# Mutating a nanobody against an N-acetyltransferase

The target was an N-acetyltransferase from Clostridiales bacterium.

Target sequence: MDEVSIEFKGNKSVAFVGDSEIGVCEFNVLDGKWIIVHTEVNSNYRGSGIAKKLLDRVVAEARNKNIKIIPKCEYAIKVMVGKNEYSDVIE

Starting nanobody, numbered sequentially along the chain: EVQLVESGGGLVQAGDSLRLSCTASGRTSFLDTMAWFRQAPGKEREFVSVIDTRDGSTDYADSVRGRFSISADSAKNTVYLQMNSLKPEDTAVYYCAVSGFSGSYIRSRRRSGVHWGQGTQVTVSS

Folding the sequences together gives this model.
Amino acid sequence: MDEVSIEFKGNKSVAFVGDSEIGVCEFNVLDGKWIIVHTEVNSNYRGSGIAKKLLDRVVAEARNKNIKIIPKCEYAIKVMVGKNEYSDVIE
Amino acid sequence: EVQLVESGGGLVQAGDSLRLSCTASGRTSFLDTMAWFRQAPGKEREFVSVIDTRDGSTDYADSVRGRFSISADSAKNTVYLQMNSLKPEDTAVYYCAVSGFSGSYIRSRRRSGVHWGQGTQVTVSS
């Protein structure tokens, strides 16, 4: 077990093991901005850095599209707010 | 892959009880959540009940609260729905659902990562 792959799927990034989804970082679109509303990783895969990979996949897409992010879920707030790494993409 | 086998549906009279069961097999090690949804003809699939397989916590749609009871046997990867005091408006196809995501996530209409059973018909006559 097992390679984890991360895919961007419209309004979310999703982590897969095989065909099973084991993690997600999801956003809503409001006034051209992305509001990160949910981040979740399956209990068997926590502590493996997957939540950060999911978030960073959303961030990468937003940077590519020149879109600003508003972190609203607890994980995204903790990781992004007040951090130089994300200062270019946070509203 | 996850495979689901449902049973227990049928035709009953108002006030009767039924018990549904659903067993998951295959790649099941990361199924944190088991649930039931239902779909009446011409309507959208709606949430019925959910159980968190890690701590046993449960939730229910308001329309069934107090009448339906969800339980699970984690060793058998089996979820049950005890349906008491059935009403004609409970008539629907009942779908077993399992997921590696939380119950609150799969209850939302934006949900993905849910494996669905084929459904079992429950018909409640008056």
């Amino acid at each position: 077990m097992d390679e984890v792959s991360i895919e961007f799927k419209g309004n979310k990034s999703v982590a897969f093991v095989g065909d099973s989804e084991i993690g997600v970082c999801e956003f809503n679109v409001l006034d051209g901005k992305w509001i990160i509303v949910h981040t979740e990783v399956n209990s068997n895969y926590r502590g493996s850095g997957i939540a950060k990979k999911l978030l960073d996949r959303v961030v990468a897409e937003a940077r590519n599209k020149n879109i600003k992010i508003i972190p609203k879920c607890e994980y995204a707030i903790k990781v992004m707010v007040g951090k130089n790494e994300y200062s270019d993409v946070i509203e | 892959e996850v495979q689901l086998v449902e049973s227990g549906g049928g035709l009953v009279q108002a006030g009767d009880s039924l018990r549904l069961s659903c067993t998951a097999s295959g790649r099941t090690s990361f199924l944190d959540t088991m649930a039931w949804f239902r779909q009446a003809p011409g309507k959208e699939r709606e949430f019925v009940s959910v159980i968190d397989t890690r701590d046993g916590s449960t939730d229910y749609a308001d329309s069934v609260r107090g009448r339906f009871s969800i339980s699970a046997d984690s060793a058998k990867n089996t979820v049950y729905l005890q349906m008491n005091s059935l009403k004609p408006e409970d008539t629907a196809v009942y779908y077993c659902a399992v997921s590696g995501f939380s119950g609150s996530y799969i209850r939302s209409r934006r949900r993905s990562g849910v494996h669905w059973g084929q459904g079992t018909q429950v018909t409640v006559s008056s």

All structures and binding changes described here are computational predictions, not experimental observations.

## 1. F101L

The nanobody's F101, in CDR3, lay against target residues E21, I22, G23, V24 and E40. With leucine there, predicted binding was stronger, and the mutant became the working design.

L101 kept all these contacts except V24, suggesting that a smaller hydrophobic side chain could serve. Elsewhere, binder F30 gained contact with target V17 and N44, and binder H115 with target D19, while binder D32 lost its hydrogen bonds to target S43. The gain may have come from this resettling.

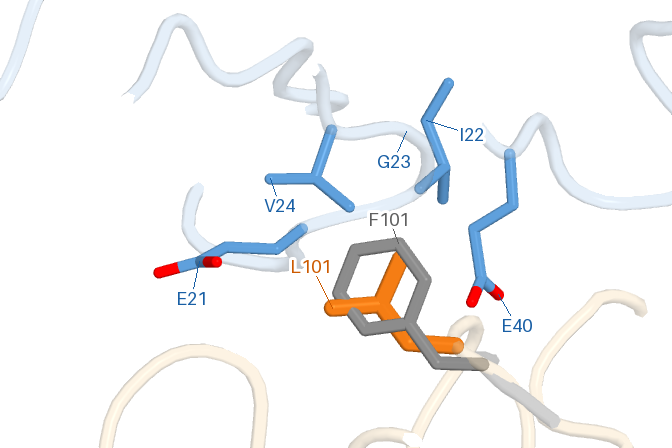
F101L beside target E21, I22, G23, V24 and E40, with the old side chain gray, the new one orange and target residues blue. Only one of the repeated predictions is pictured each time, with dashes for its possible hydrogen bonds; the discussion ignores those that don't recur across predictions.

## 2. Y105L

Y105, in CDR3, rested on target V24 and H38 and hydrogen-bonded to target K12 and E26. Leucine was predicted to be highly deleterious and was not kept.

The mutant had no reliable binding pose. Leucine lacks both the ring and the hydroxyl, so it probably could not serve this partly greasy, partly charged patch.

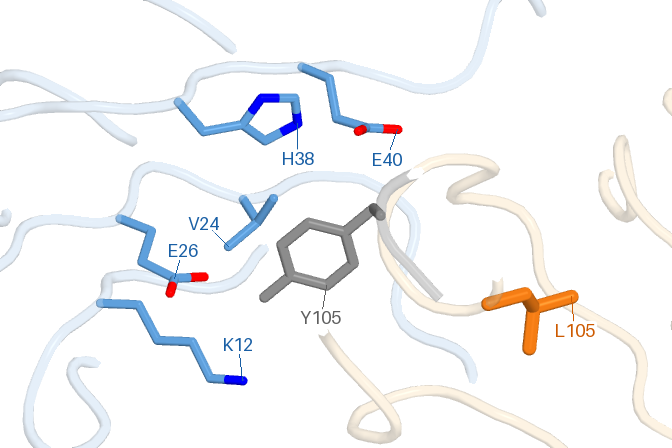
Y105L, overlaid on the earlier pose, near target K12, V24, E26 and H38.

## 3. G100R, L101Q and Y105L

In CDR3, G100 made a backbone hydrogen bond to target N42, L101 covered target E21 to G23 and E40, and Y105 held its ring against target V24 and H38. Predicted affinity decreased sharply, so the working design stood.

No dependable complex emerged. Y105L had done as much alone, leaving the effects of the other mutations unknown.

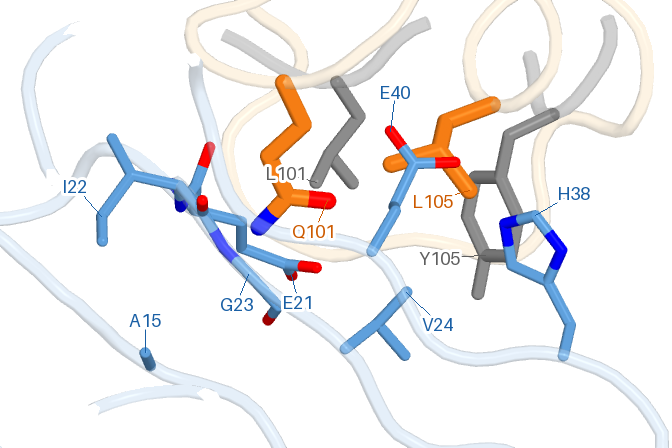
L101Q and Y105L, overlaid on the earlier pose, near target I22, V24, H38 and E40.

## 4. F30Y, D32E and L101Q

In CDR1, F30 nestled among target V17, S20, I22, N44 and Y45, its backbone bonded to target N42, while D32 only grazed target N42 and S43. L101 sat on the target strand around I22. The mutations were predicted to impair binding severely and were dropped.

The pose became uncertain. Adding polar groups at two hydrophobic contacts may have been costly, though no mutation could be blamed individually.

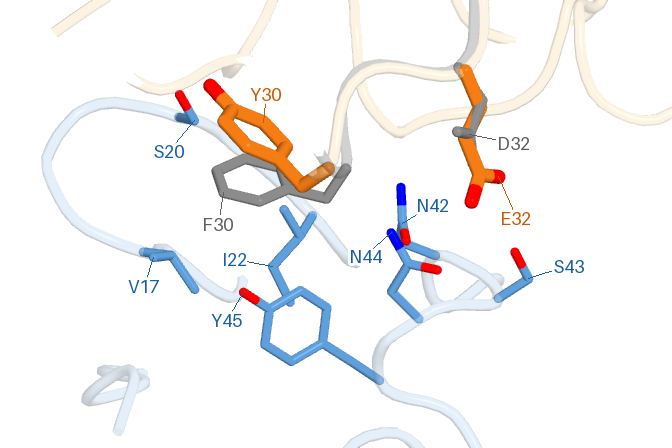
F30Y and D32E, overlaid on the earlier pose, near target V17, I22, N42, S43 and Y45.

## 5. L101F, G103K and I106V

L101 touched target E21, I22, G23 and E40, whereas its CDR3 neighbors G103 and I106 had no lasting target contact. Predicted affinity increased, and all three mutations entered the working design.

The restored F101 reached target V24 again, and binder V2 gained a backbone hydrogen bond to target D19. Neither K103 nor V106 engaged the target steadily. They may have influenced loop shape, or the lysine may have complemented this acidic target at a distance, but their contributions were not separated.

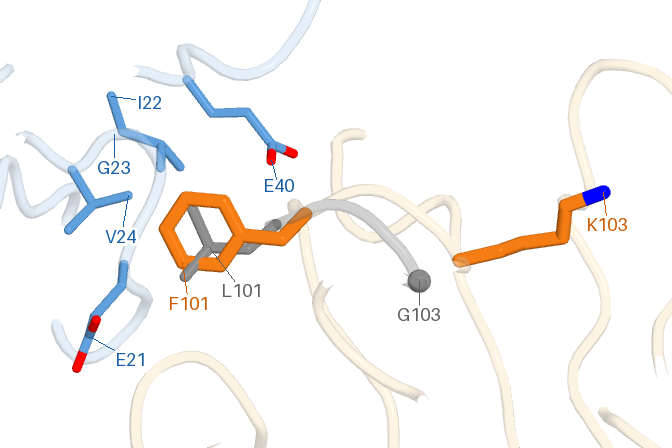
L101F and G103K, with target E21, I22, G23, V24 and E40.

## 6. F30L, S102N and R110N

F30 occupied the target patch around V17, I22 and Y45. In CDR3, S102 hydrogen-bonded to target E40 through backbone and side chain, and R110 formed a salt bridge with target E26. Predicted binding was far weaker, and the mutant was set aside.

Its placement on the target was unreliable. Losing the ring at position 30 was one plausible cause, but three contact sites had changed together.

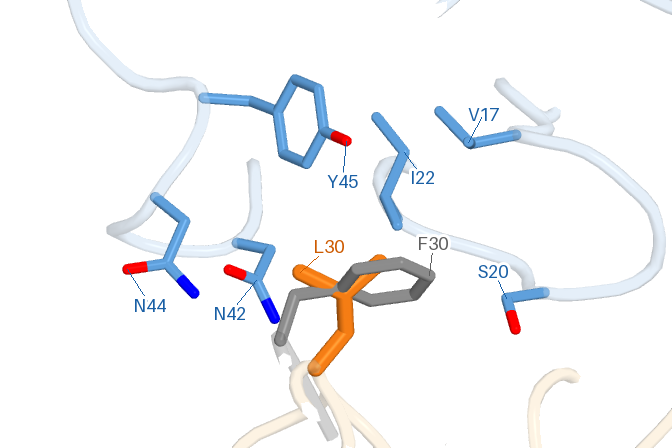
F30L among target V17, S20, I22, N42, N44 and Y45.

## 7. S29F, F101L and Y105K

S29, in CDR1, brushed target N44. F101 spanned target E21 to V24 and E40, and Y105 contacted target V24, H38 and E26. The combination was predicted to be very harmful and was discarded.

No convincing pose was found. Because L101 had worked earlier, suspicion fell on the others. Lysine at 105 might pair with target E26 but offers no flat surface for packing.

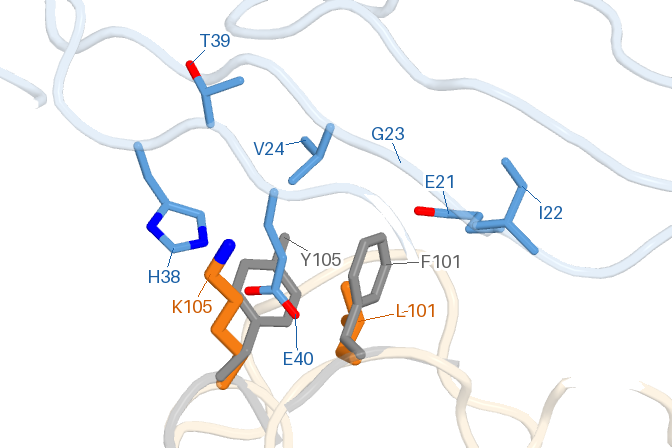
F101L and Y105K, overlaid on the earlier pose, near target I22, V24, H38 and E40.

## 8. S102G

S102 held target E40 with both backbone and side-chain hydrogen bonds. Glycine was predicted to impair binding, so serine stayed.

Only the backbone bond survived, and binder V2 lost its bond to target D19. The serine hydroxyl appeared to be a useful partner for the glutamate, and glycine may also have loosened the loop.

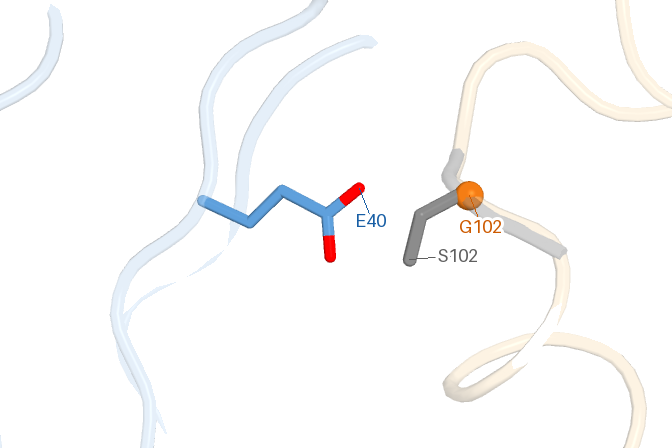
S102G beside target E40.

## 9. D32K, R54H and H115A

D32 lightly touched target N42 to N44, and R54, in CDR2, hydrogen-bonded to target S43. H115, in CDR3, lay on target D19 and S20 and hydrogen-bonded to the latter. Predicted affinity decreased greatly, and none of the mutations was retained.

None of the new residues made steady contact. Binder F30 also lost target V17 and I22, and binder V2 lost target D19. New hydrogen bonds from binder S29 and S112 to target N44 and E21, respectively, apparently could not compensate.

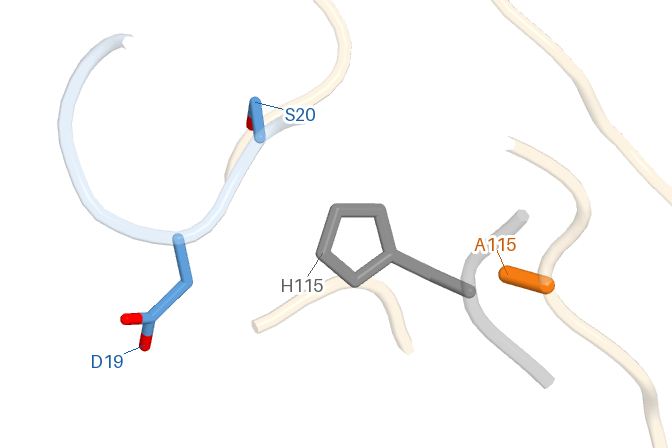
H115A beside target D19 and S20.

## 10. R27V

R27, in CDR1, only skimmed target V17, S20 and Y45, although in the starting design it had formed a salt bridge with target D2. Valine was predicted to be strongly deleterious and was rejected.

V27 made no persistent contact. Binder V2 lost its bond to target D19, while binder S112 gained one to target E21. These shifts hardly explained so large an effect; removing a positive charge near acidic target residues may have mattered.

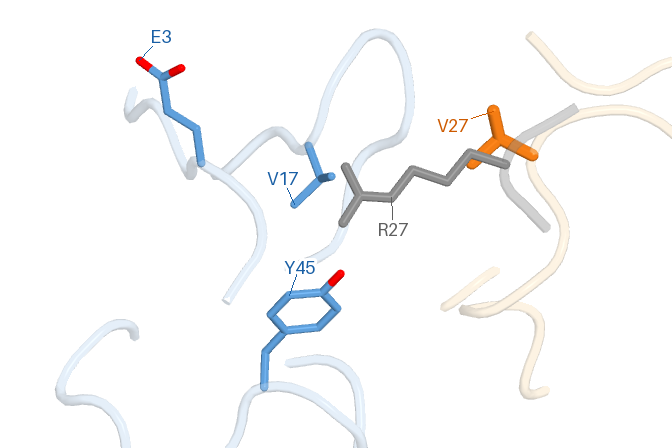
R27V near target E3, V17 and Y45.

## 11. F101R, R110K and S112Y

Within CDR3, F101 covered the target strand around G23, R110 paired with target E26, and S112 hydrogen-bonded to target K12. Binding was predicted to be much weaker, leaving the working design unchanged.

The mutant could not be placed with confidence. Charge at the hydrophobic position 101 or bulk at 112 could have been responsible, but neither was tested alone.

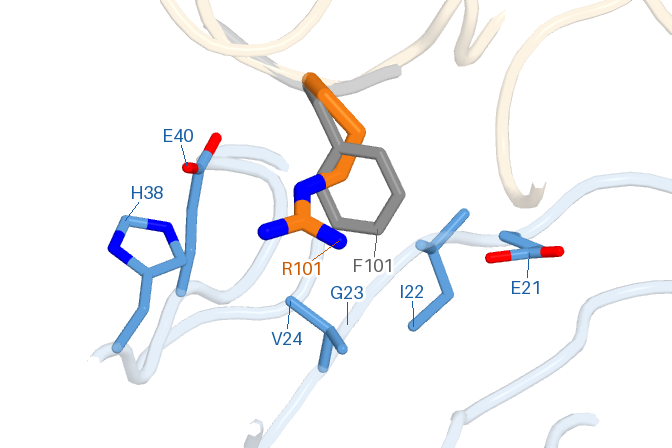
F101R, overlaid on the earlier pose, near target E21, I22, G23, V24 and E40.

## 12. S29Q, D32K and R54N

S29 and D32 made glancing contacts with the target's N42 to N44 loop, and R54 hydrogen-bonded to target S43. Together the mutations were predicted to be very harmful, and they were not adopted.

Q29 remained marginal, K32 bonded to target N44, and N54 lost steady contact. Binder V2, F30 and F101 lost target D19, N44 and E21, respectively. As in mutant 9, D32K accompanied loss of R54, so either could have been the problem.

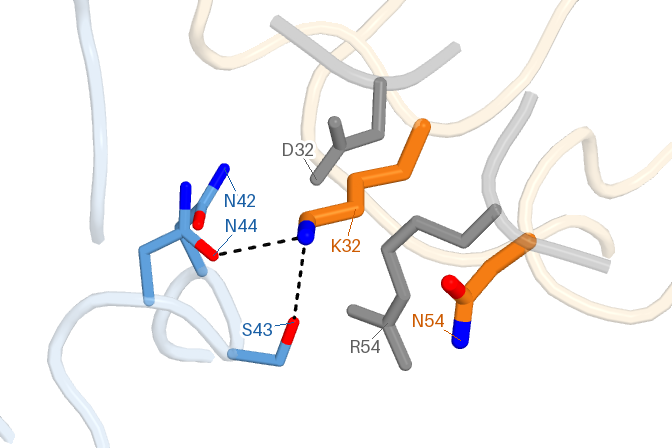
D32K and R54N beside target N42, S43 and N44.

## 13. S102N

S102 was doubly hydrogen-bonded to target E40. With asparagine, predicted affinity decreased, and serine was again retained.

N102 preserved both bonds and added packing against target E40, so the contacts did not explain the decline. Taken with the glycine result, this suggested that serine's particular size and geometry suited the site.

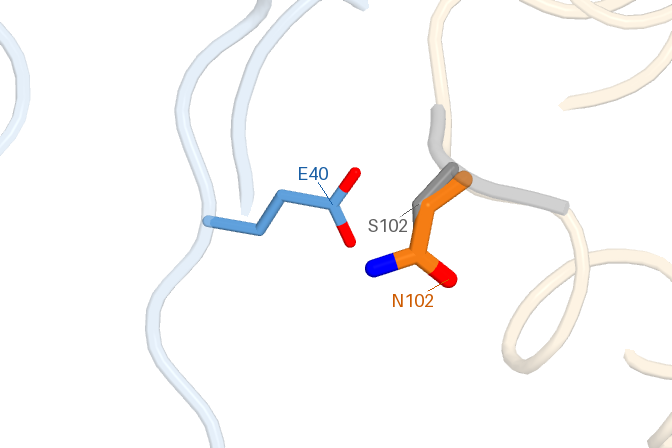
S102N beside target E40.

## 14. G113Q

G113, in CDR3, made a backbone hydrogen bond to target E21. Glutamine was predicted to impair binding substantially and was not carried forward.

Q113 lost that bond and only brushed target K12 and E21, while binder V2 lost its bond to target D19. Glycine probably allowed a close approach or backbone conformation that glutamine could not.

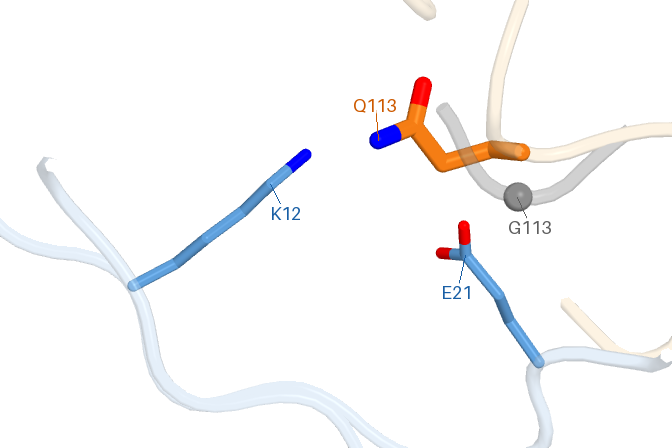
G113Q near target K12 and E21.

## 15. F101G

F101 lay across target E21 to V24 and E40. Predicted binding was far weaker with glycine, so the ring stayed.

No reliable pose remained. Target G23 has no side chain, which likely leaves a hollow that phenylalanine or leucine could fill but glycine could not.

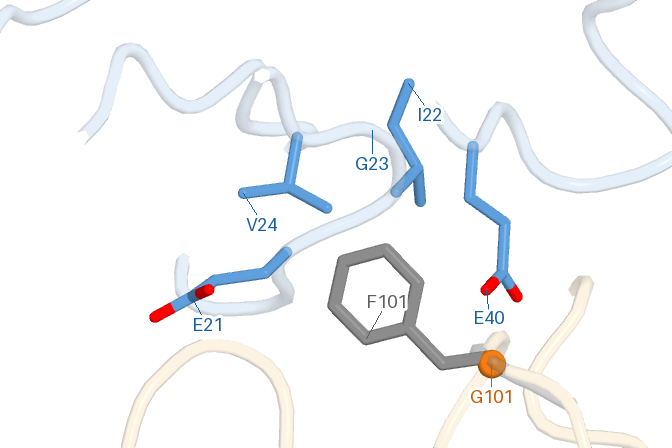
F101G, overlaid on the earlier pose, near target E21, I22, G23, V24 and E40.

## 16. F30E, F101L and Y105F

F30 contacted the target patch including V17, I22 and Y45, F101 covered target G23 and its neighbors, and Y105 touched target V24 and H38 while bonding to target E26. The set was predicted to be highly deleterious and was abandoned.

The binding mode was again unresolved. Glutamate brought charge to a hydrophobic patch on an acidic target, and F105 lacked the hydroxyl for target E26. Either might have hurt.

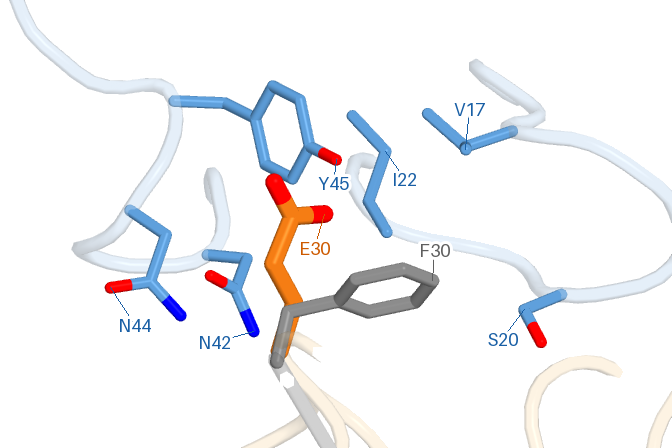
F30E, overlaid on the earlier pose, among target V17, S20, I22 and Y45.

## 17. R110G

R110 formed a salt bridge with target E26. Glycine was predicted to be beneficial, and this mutant became the working design.

G110 made no steady contact, but the neighboring binder R109 now packed against target E26 and took over the salt bridge. Glycine may have given the loop room or flexibility to present that arginine more favorably.

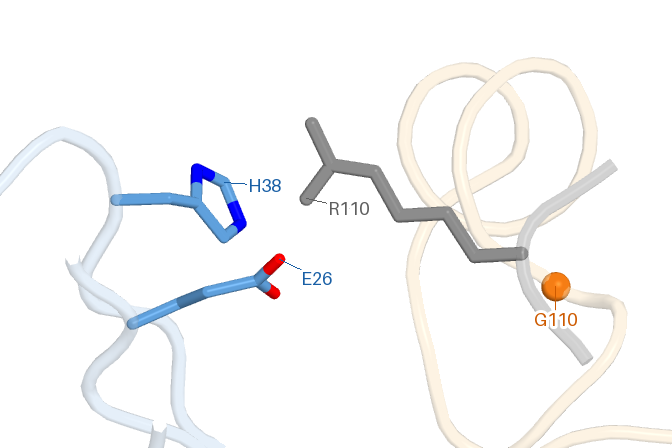
R110G near target E26 and H38.

## What the predictions favor

The best design was mutant 17, which differed from the start by G103K, I106V and R110G and had much stronger predicted binding.

Final sequence: EVQLVESGGGLVQAGDSLRLSCTASGRTSFLDTMAWFRQAPGKEREFVSVIDTRDGSTDYADSVRGRFSISADSAKNTVYLQMNSLKPEDTAVYYCAVSGFSKSYVRSRGRSGVHWGQGTQVTVSS

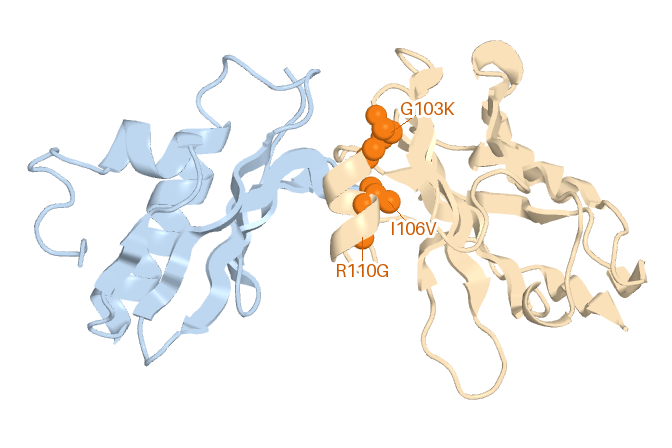
The final complex, with the target pale blue, the binder pale orange and side chains that differ from the start as orange spheres.

The predictions favored a sizable hydrophobic residue at binder position 101, phenylalanine or leucine, over target I22 and G23. They favored tyrosine at 105, with its ring on target V24 and H38 and its hydroxyl toward E26, and serine at 102 for target E40. Binder F30 covered the target's V17, I22 and Y45 patch, although it was only ever replaced alongside other mutations.

Polar contacts completed the modelled interface: binder R27 with target D2, R109 with E26, R54 with S43, S112 with K12, H115 with D19 and S20, and the backbones of F30 and G100 with N42. The predictions argued against emptying position 101, replacing Y105 with leucine, swapping S102 for glycine or asparagine, putting valine at 27, or enlarging G113 to glutamine. They favored an arginine near target E26, best supplied from position 109 with glycine beside it.